Tuning an antibody against a PepSY domain protein from Phyllobacterium

The target, a PepSY domain-containing protein from Phyllobacterium or possibly one domain of it, had this sequence: MTRNTMQTAPADLQLACSSAAATKFGGDHASALPVSSAAVDGGKYQIILEAKGQRSTCLIDQAGTVLSLEKV

The starting antibody Fv had these heavy and light variable domains: VH: EVQLVESGGGLVQPGGSLRLSCAASGFTIDDYFIHWVRQAPGKGLEWVARILPVTGITRYADSVKGRFTISADTSKNTAYLQMNSLRAEDTAVYYCARSSQIPGYEDENDPYWGQGTLVTVSS VL: DIQMTQSPSSLSASVGDRVTITCRASQDLILLGKNLLAWYQQKPGKAPKLLIYWASRLQSGVPSRFSGSGSGTDFTLTISSLQPEDFATYYCQQRKGASWTFGQGTKVEIK

Structure prediction before any mutation:
């Protein structure tokens, strides 16, 4: 019947999350790769990053400001 | 030592163009917001624009949208403000500043400000 | 945009006086458990100098006579005993929004 469609984050916001992870957890932004994303309330996106087998959750707004970034 | 050095200010006629530079040292600009803030003579501080250099994501004050373009060259560790269609009210000292992409990040001592560069728009 | 209202616009005081400056935001400035409000000092011909960040945290190298207080929308900068070098203009700034906004400034003048 009807399939749910998840809206993925724009590529620049995914890269912004990778950049933030590099700042907070070390490494460079190429080392924290987005593995999934979804739109959430208020025009924001939740992006799951993976670096060296560890995951983190990034919440980001349309302006590129990281609103939270926590390891899972 | 973190430093930001503005340059490129000068005298320009209304309708003219000018490009400001913000050269950074002591850190790489890639992962920080770089801002321009201006102050007209005898007036308060007005935020102008920001960029996240690694992504190119930008934001502008309404007073400059369509006339000013902020950009960055990460290989030169430098941000720029291209100012077109200049008006008398754009006369100001222009400062660049950096801030963390993560508001409230531990040990965030934002901002680091440059010393400013003067732009005068006059006939 | 988050609007910042600062008062007073100017004040006259003597060395040794306690000085209080207030700042009100049109929106709550709390993000990630922090009040994203800063205070700056500016002297003529100089860039703004950061005094206080996160509403109450004293920047390194700033004398302890400066303090910040408040939360949410209402904030205060206090100079407990005014010194000759403290005659300057003071600004509050919000950093929660994508665009920064500043209070109009408070000029502190010698009486």
């Amino acid at each position: 019947m009807t399939r749910n469609t998840m809206q993925t984050a724009p590529a620049d916001l995914q890269l912004a999350c990778s950049s933030a992870a590099a700042t907070k957890f070390g490494g460079d932004h190429a080392s924290a790769l987005p593995v999934s994303s979804a739109a959430v309330d208020g025009g924001k996106y939740q992006i799951i990053l993976e670096a060296k087998g560890q995951r983190s959750t990034c919440l980001i707004d349309q302006a590129g400001t990281v609103l939270s970034l926590e390891k899972v | 030592e973190v430093q930001l050095v503005e340059s490129g200010g000068g005298l320009v006629q209304p309708g003219g163009s000018l490009r400001l530079s913000c050269a950074a040292s002591g850190f790489t600009i890639d992962d920080y917001f770089i801002h321009w803030v201006r102050q007209a003579p005898g007036k308060g501080l007005e935020w102008v624009a920001r960029i996240l250099p690694v992504t190119g994501i930008t934001r502008y004050a309404d007073s400059v949208k369509g006339r000013f373009t902020i950009s960055a060259d990460t290989s030169k560790n430098t941000a720029y403000l291209q100012m077109n269609s200049l008006r008398a009210e754009d006369t100001a000292v222009y400062y660049c500043a950096r801030s963390s992409q993560i508001p409230g990040y531990e040990d965030e001592n934002d901002p680091y400000w440059g010393q400013g560069t003067l732009v005068t728009v006059s006939s | 945009d988050i609007q910042m209202t600062q008062s007073p616009s100017s004040l006259s005081a003597s060395v040794g006086d306690r000085v209080t400056i207030t700042c009100r935001a049109s929106q709550d400035l709390i993000l990630l458990g922090k009040n994203l409000l800063a205070w700056y000092q500016q002297k003529p011909g100089k860039a703004p100098k950061l005094l206080i960040y996160w509403a109450s945290r004293l920047q390194s190298g700033v004398p302890s006579r400066f303090s910040g207080s408040g939360s949410g929308t209402d904030f205060t900068l206090t100079i407990s005993s005014l010194q000759p070098e403290d005659f300057a203009t003071y600004y509050c700034q919000q950093r929660k929004g994508a665009s920064w906004t500043f209070g109009q400034g408070t000029k502190v003048e010698i009486k």

The site combined a helical face, running from target Asp12 to Phe25, with a loop from Ala63 to Val66 and a strand from Leu67 to Leu69. The heavy chain initially covered the helix and loop, while the light chain reached the strand. Residues are numbered sequentially along each chain, not by an antibody numbering scheme.

All structures and binding effects described here came from evaluating computer models, and none was measured. Each mutant was made from the best design so far, called the reference, and compared with it.

The first mutant combined heavy R50V, heavy T55H and light L32D, and came out far behind in the prediction. In the reference, heavy Arg50 hydrogen bonded to target Thr65 and the Ala63 backbone, heavy Thr55 rested on Leu15 and Ala16, and light Leu32 lay against Leu67 and Ser68. The mutant could not be placed reliably on the target. Valine cannot supply arginine's hydrogen bonds, but any of the three mutations could have been responsible.

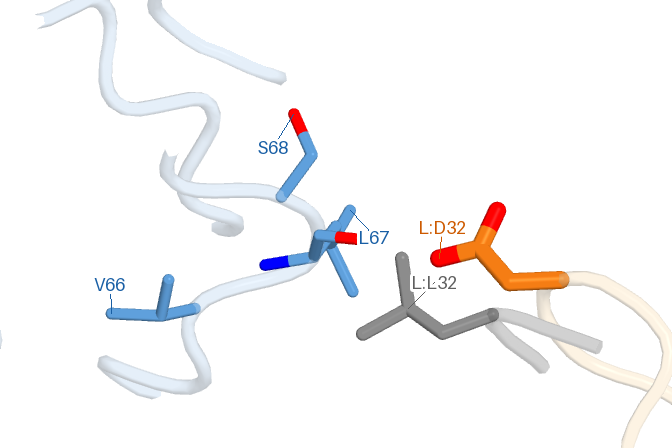
Light L32D near target Val66, Leu67 and Ser68, with the mutant laid onto the earlier pose, the old side chain in gray, the new one in orange and target residues in blue. Throughout, dashed lines are the polar contacts of just the one model drawn; the description keeps to bonds found in a majority of the models.

Heavy L52S was predicted to diminish binding sharply. Leu52, in CDR-H2, had covered Ala16 on the target helix, and with serine the model found no convincing arrangement of the complex. A small polar side chain probably left this nonpolar patch poorly covered.

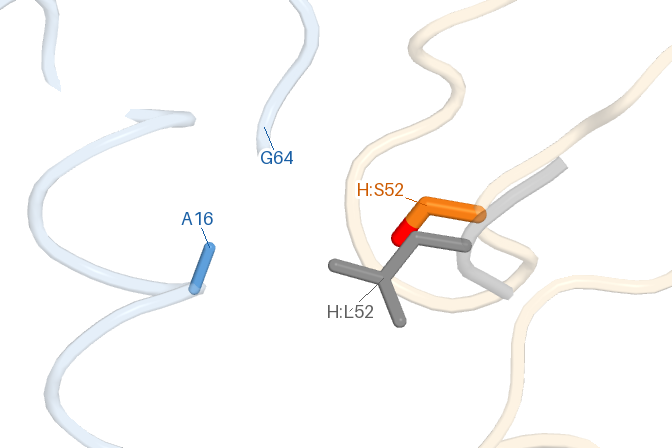
Heavy L52S beside target Ala16 and Gly64.

Heavy L52A was also far inferior by the score, and again gave no dependable pose. Since alanine is nonpolar, serine's polarity could not be the whole explanation. Both results suggested that the position needed leucine's reach.

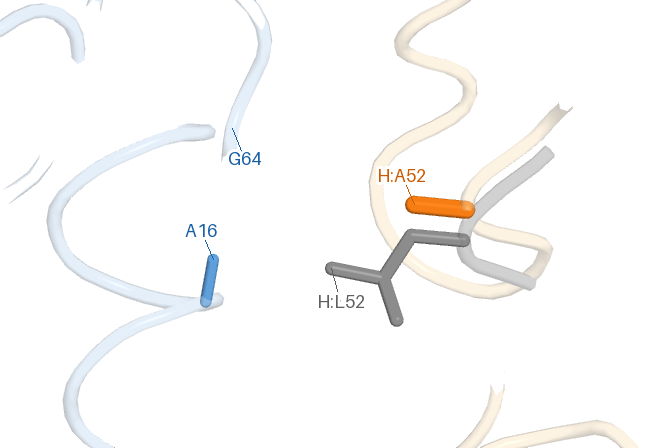
Heavy L52A beside target Ala16 and Gly64.

Light L32M, in CDR-L1, left predicted binding about the same. Methionine kept leucine's contact with target Leu67 but let go of Ser68. Elsewhere, heavy Val54 gained contact with target Leu15 and heavy Ile57 with Ala63, while heavy Arg59 lost its hydrogen bond to the Gln62 backbone. These shifts may have offset one another, and the reference stayed.

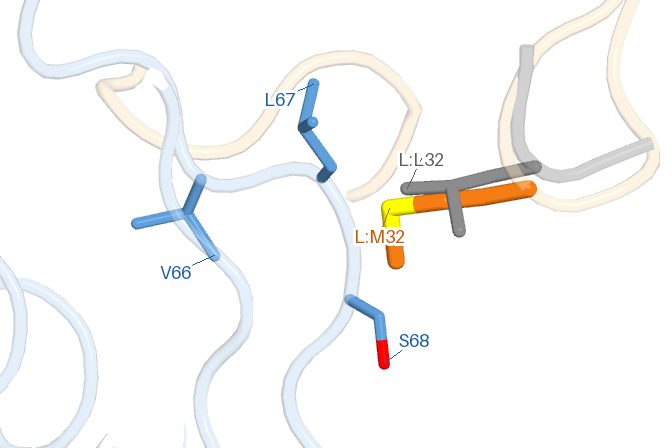
Light L32M beside target Val66, Leu67 and Ser68.

Heavy V54I made no appreciable difference to the prediction. Isoleucine leaned on target His29 just as valine had, so its extra carbon apparently added nothing useful. Valine was retained.

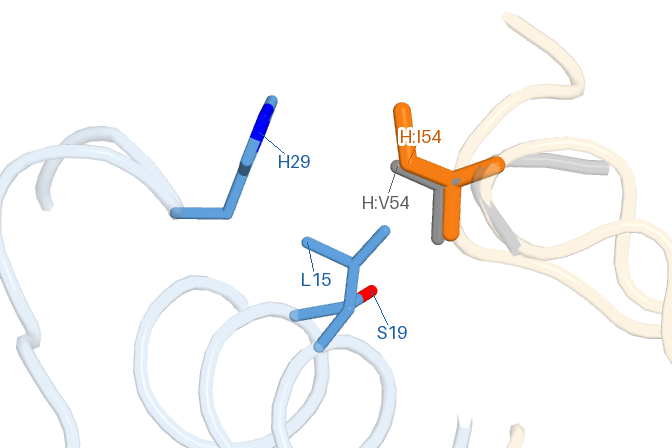
Heavy V54I near target Leu15, Ser19 and His29.

A mutant carrying heavy F33W, heavy L52F and light L31Y was much less likely to bind, by the model. Heavy Phe33 had only grazed the target's Ala63 to Thr65 loop, heavy Leu52 had met Ala16, and light Leu31 had met Leu67. With all three enlarged, no trustworthy pose emerged. Crowding was a plausible cause, though it could not be traced to one position.

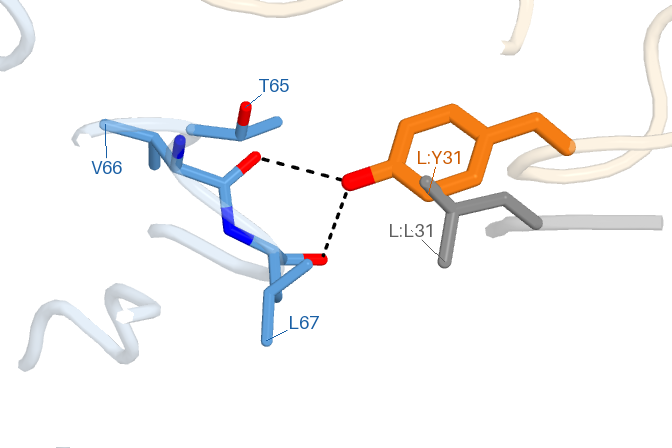
Light L31Y near target Thr65, Val66 and Leu67.

Heavy Y105G with light L31Y and L32V was expected to hurt. Light Tyr31 kept the contact with target Leu67 and added hydrogen bonds to the backbone from Val66 to Ser68. However, the shorter light Val32 hardly reached Leu67, and glycine gave up both the packing and the backbone hydrogen bond that heavy Tyr105 had made with Lys24. Heavy Gln101 also lost its hold on Ala16, and heavy Arg59 its bond to Gln62. The losses seemed to outweigh the new bonds.

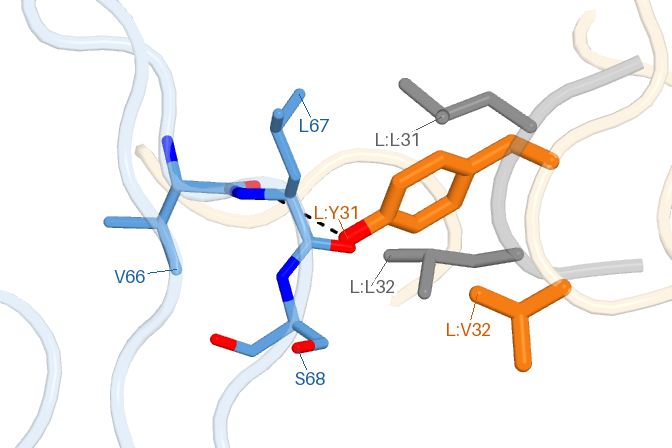
Light L31Y and L32V along target Val66, Leu67 and Ser68.

Heavy Q101Y, in CDR-H3, fell far behind in the prediction. Gln101 had bridged the target's helix and loop, hydrogen bonding to the backbones of Ala16 and Gly64, fitting against Ala16, Ala20 and Val66, and pairing its own backbone with that of Val66. The tyrosine mutant had no reliable placement. A rigid ring was probably a poor substitute for a slender amide in this space.

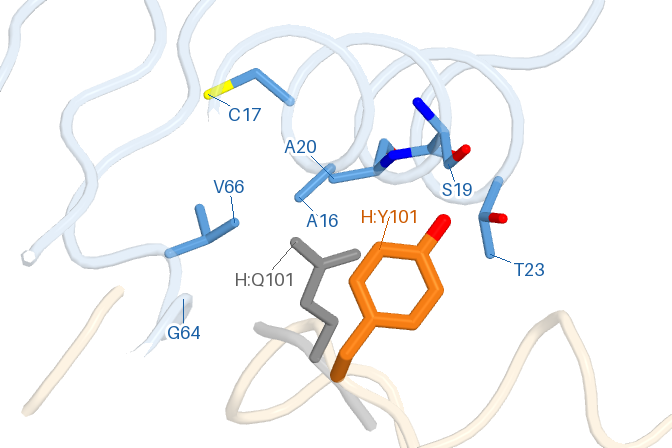
Heavy Q101Y among target Ala16, Ser19, Ala20, Gly64 and Val66.

Heavy E106D was predicted to boost binding and became the reference. This CDR-H3 mutation kept the negative charge on a shorter side chain. Neither residue touched the target consistently in these models, so direct contacts did not explain the gain.

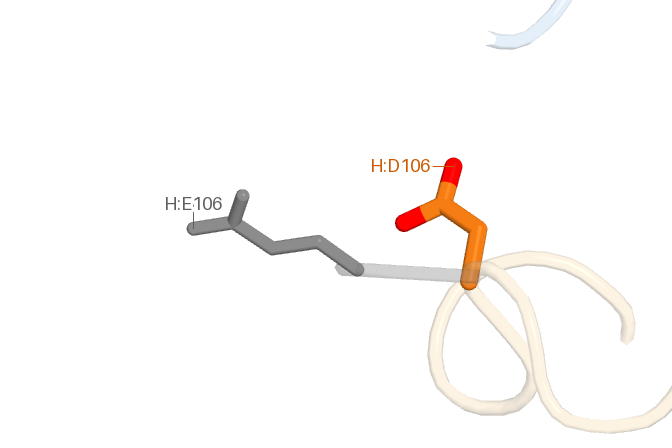
Heavy E106D, with the old binder laid onto the new pose and no target residue close enough to draw.

Light R95E, in CDR-L3, was inferior by the score and was set aside. Neither arginine nor glutamate made a stable contact with the target, and the only contact change was heavy Thr55 reaching target Asp12. The charge reversal may have acted indirectly, but the contacts gave no clear reason.

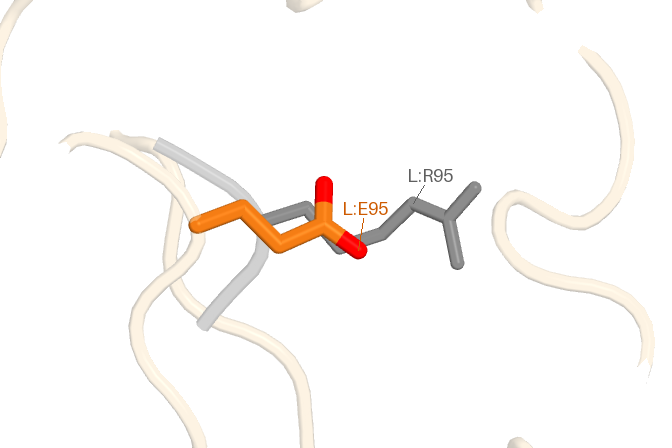
Light R95E, with no target residue close enough to draw.

Heavy V54Y and Q101R together with light L32Y were predicted to diminish binding greatly. Heavy Tyr54 spread from target His29 onto Leu15 and Ser19, and light Tyr32 added hydrogen bonds to the backbones of Ser68 and Leu69. Heavy Arg101, though, bonded to Ser19 and Thr23 and abandoned glutamine's contacts with Ala16, Ala20, Gly64 and Val66. Heavy Leu52 also left Ala16, and heavy Ile102 left Lys24. Disruption of the center was a likely cause, although no mutation was isolated.

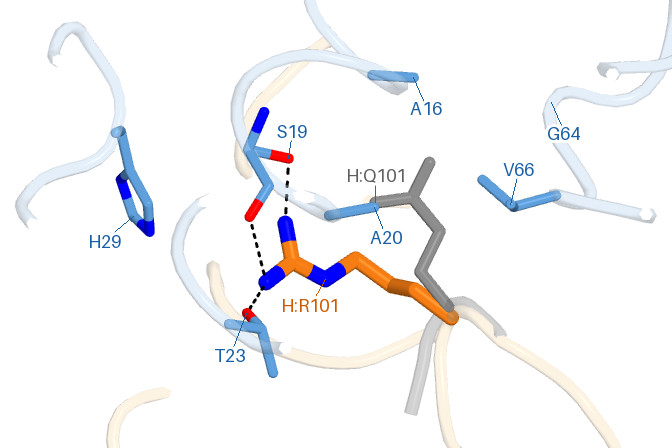
Heavy Q101R among target Ala16, Ser19, Ala20, Thr23 and Val66.

Heavy Y105L came out about level in the prediction and was not kept. In this reference, Tyr105 lay against target Thr23 and Lys24, whereas leucine touched only Lys24. An aliphatic side chain seemed sufficient, perhaps because it could still cover the lysine's hydrocarbon stem.

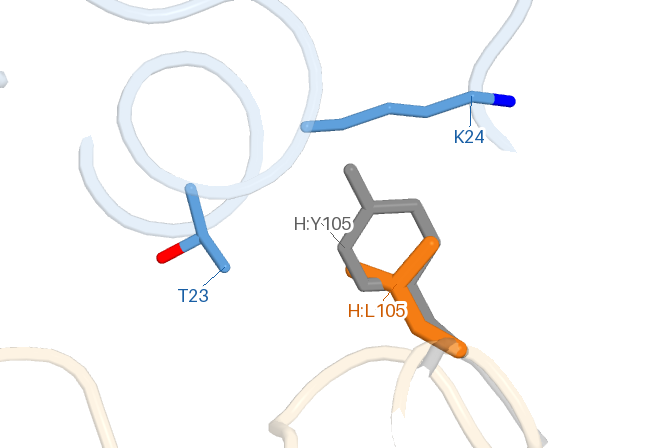
Heavy Y105L beside target Thr23 and Lys24.

Heavy T55Y was expected to hurt severely. Threonine had sat against Leu15 and Ala16 on the target helix, and tyrosine left the model without a credible complex. There was probably too little room for a ring, which would also fit the earlier mutant containing His55.

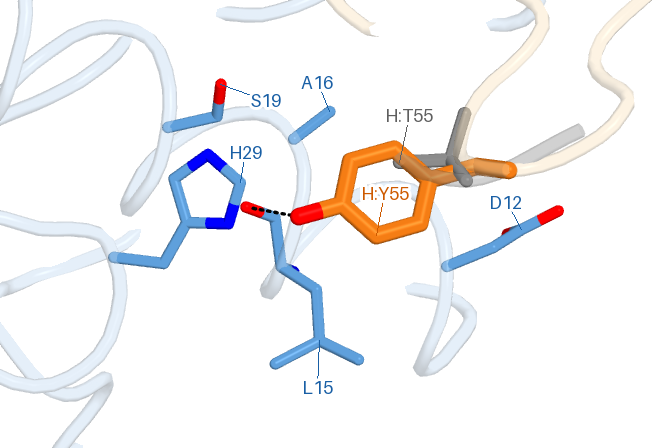
Heavy T55Y near target Asp12, Leu15, Ala16 and Ser19.

The combination of heavy Q101M with light L32V and S99K was less likely to bind, by the model. Methionine preserved the packing on target Ala16, Ala20 and Val66 and the backbone pairing with Val66. It could not make glutamine's hydrogen bonds, which in this reference reached Ser19 and the backbones of Ala16, Ala20 and Gly64. Light Val32 again only brushed Leu67, and light position 99 had no lasting target contact before or after. The missing polar bonds, the shortened light residue or both could have accounted for the decline.

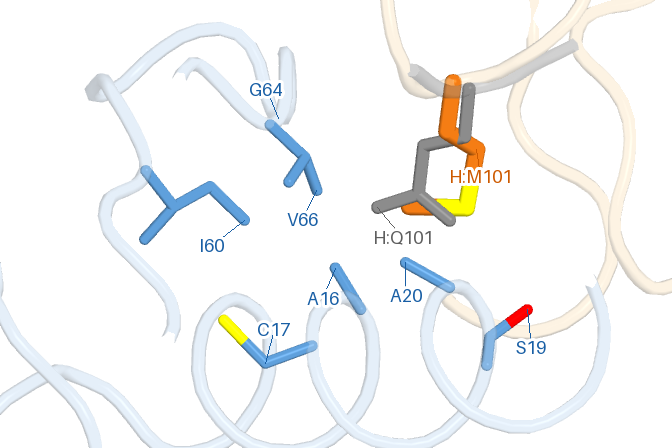
Heavy Q101M among target Ala16, Ser19, Ala20, Gly64 and Val66.

Heavy P103K had essentially no effect on predicted binding. Lysine kept proline's contact with target Thr65, reached Leu67 and, unlike proline, had a backbone NH available; its backbone paired with Val66. Heavy Phe33 also settled onto Thr65. In exchange, heavy Gln101 lost its bond to Ser19, heavy Tyr105 left Thr23 and light Leu32 left Ser68. The trade appeared even, and proline stayed.

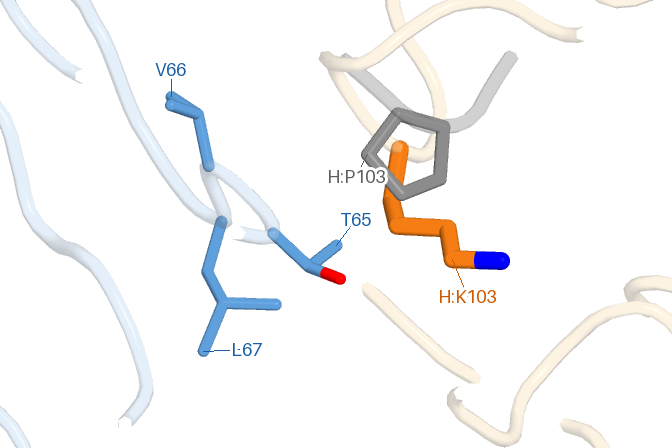
Heavy P103K along target Thr65, Val66 and Leu67.

Light L32N came out ahead in the prediction and joined heavy E106D in the reference. Leucine's packing on target Leu67 and Ser68 gave way to a hydrogen bond with the Leu67 backbone. Heavy Phe33 gained contact with Thr65, while heavy Gln101 lost its bond to Gly64 and heavy Tyr105 its contact with Thr23. An exposed strand backbone can suit a short neutral amide, which may explain why asparagine helped where methionine had not.

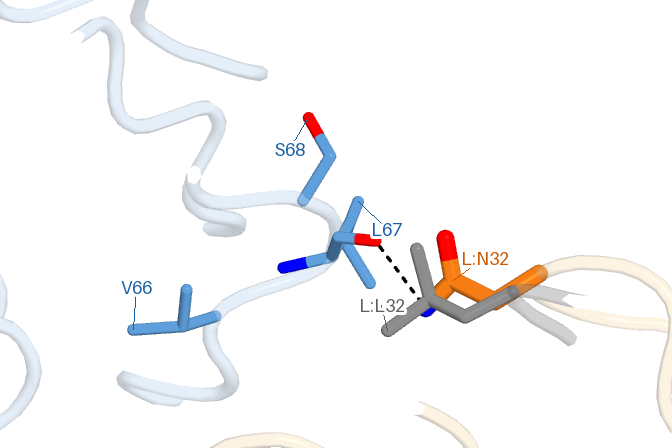
Light L32N beside target Val66, Leu67 and Ser68.

Heavy T28N and P111T with light R95E were superior by the score, and all three were carried forward. None of these positions contacted the target consistently, before or after, but the interface shifted. Heavy Asp31 moved its hydrogen bond from target Ser19 to Thr23, heavy Val54 met Ser19, heavy Gln101 lost its bond to Ser19, and heavy Leu52 no longer packed on Ala16. The mutations may have adjusted the antibody's loops, though none could be credited individually. R95E had been unfavorable alone in an earlier reference, so it either depended on context or was outweighed here.

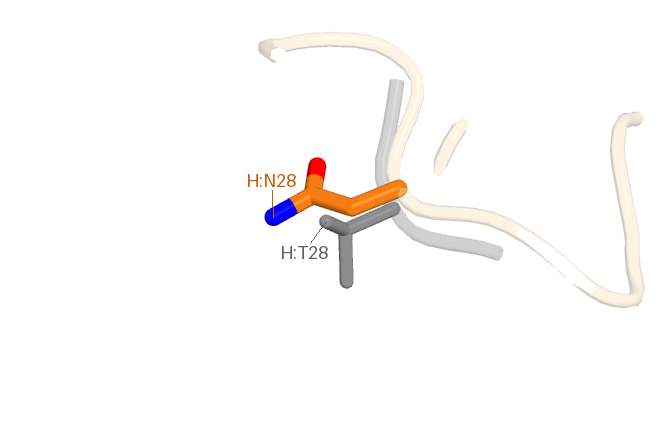
Heavy T28N, with no target residue close enough to draw.

That mutant was the best design overall. It carried heavy T28N, E106D and P111T and light L32N and R95E, and was predicted to bind far better than the starting antibody. In its confidently modelled interface, heavy Asp106 formed a salt bridge with target Lys24, a contact not seen when E106D was introduced.

Its sequences were: VH: EVQLVESGGGLVQPGGSLRLSCAASGFNIDDYFIHWVRQAPGKGLEWVARILPVTGITRYADSVKGRFTISADTSKNTAYLQMNSLRAEDTAVYYCARSSQIPGYDDENDTYWGQGTLVTVSS VL: DIQMTQSPSSLSASVGDRVTITCRASQDLILNGKNLLAWYQQKPGKAPKLLIYWASRLQSGVPSRFSGSGSGTDFTLTISSLQPEDFATYYCQQEKGASWTFGQGTKVEIK

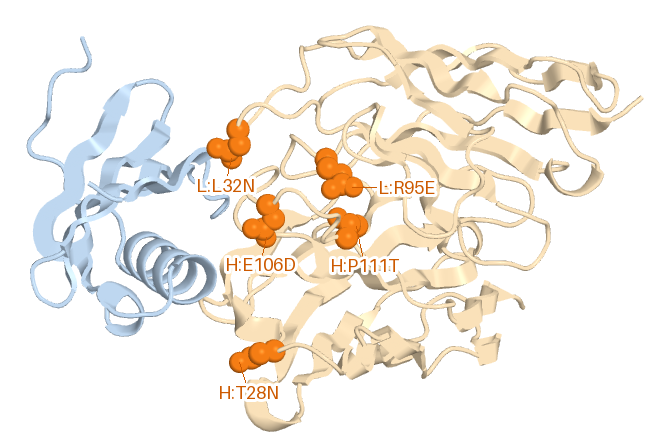
The whole final complex, with the target in pale blue, the antibody in pale orange and side chains that differ from the start as orange spheres.

For this target, the predictions favored a binder that bridged the helix and the neighboring loop. At the center they favored glutamine at heavy 101, bonding to the backbones of target Ala16 and Val66, beside a hydrophobic heavy Ile102 against Ala20, Lys24, Val66 and Leu69. In CDR-H2, Arg50 supplied hydrogen bonds to Ala63 and Thr65, and a compact Thr55 fitted against the helix. Leucine remained the preferred residue at heavy 52, although its Ala16 contact was absent from the final model. Around target Lys24, the models accepted tyrosine or leucine at heavy 105 and favored aspartate at heavy 106. At the strand, they favored light Leu31 on target Leu67, with the small amide of light Asn32 bonding to that residue's backbone.

The predictions argued most clearly against shrinking heavy 52 or placing tyrosine at heavy 55 or 101. Heavy 54 and 103 tolerated the single mutations tried, without benefit. Extra peripheral contacts did not rescue mutants that weakened the central ones, while some favored mutations lay outside the direct interface, where contacts alone could not explain their value.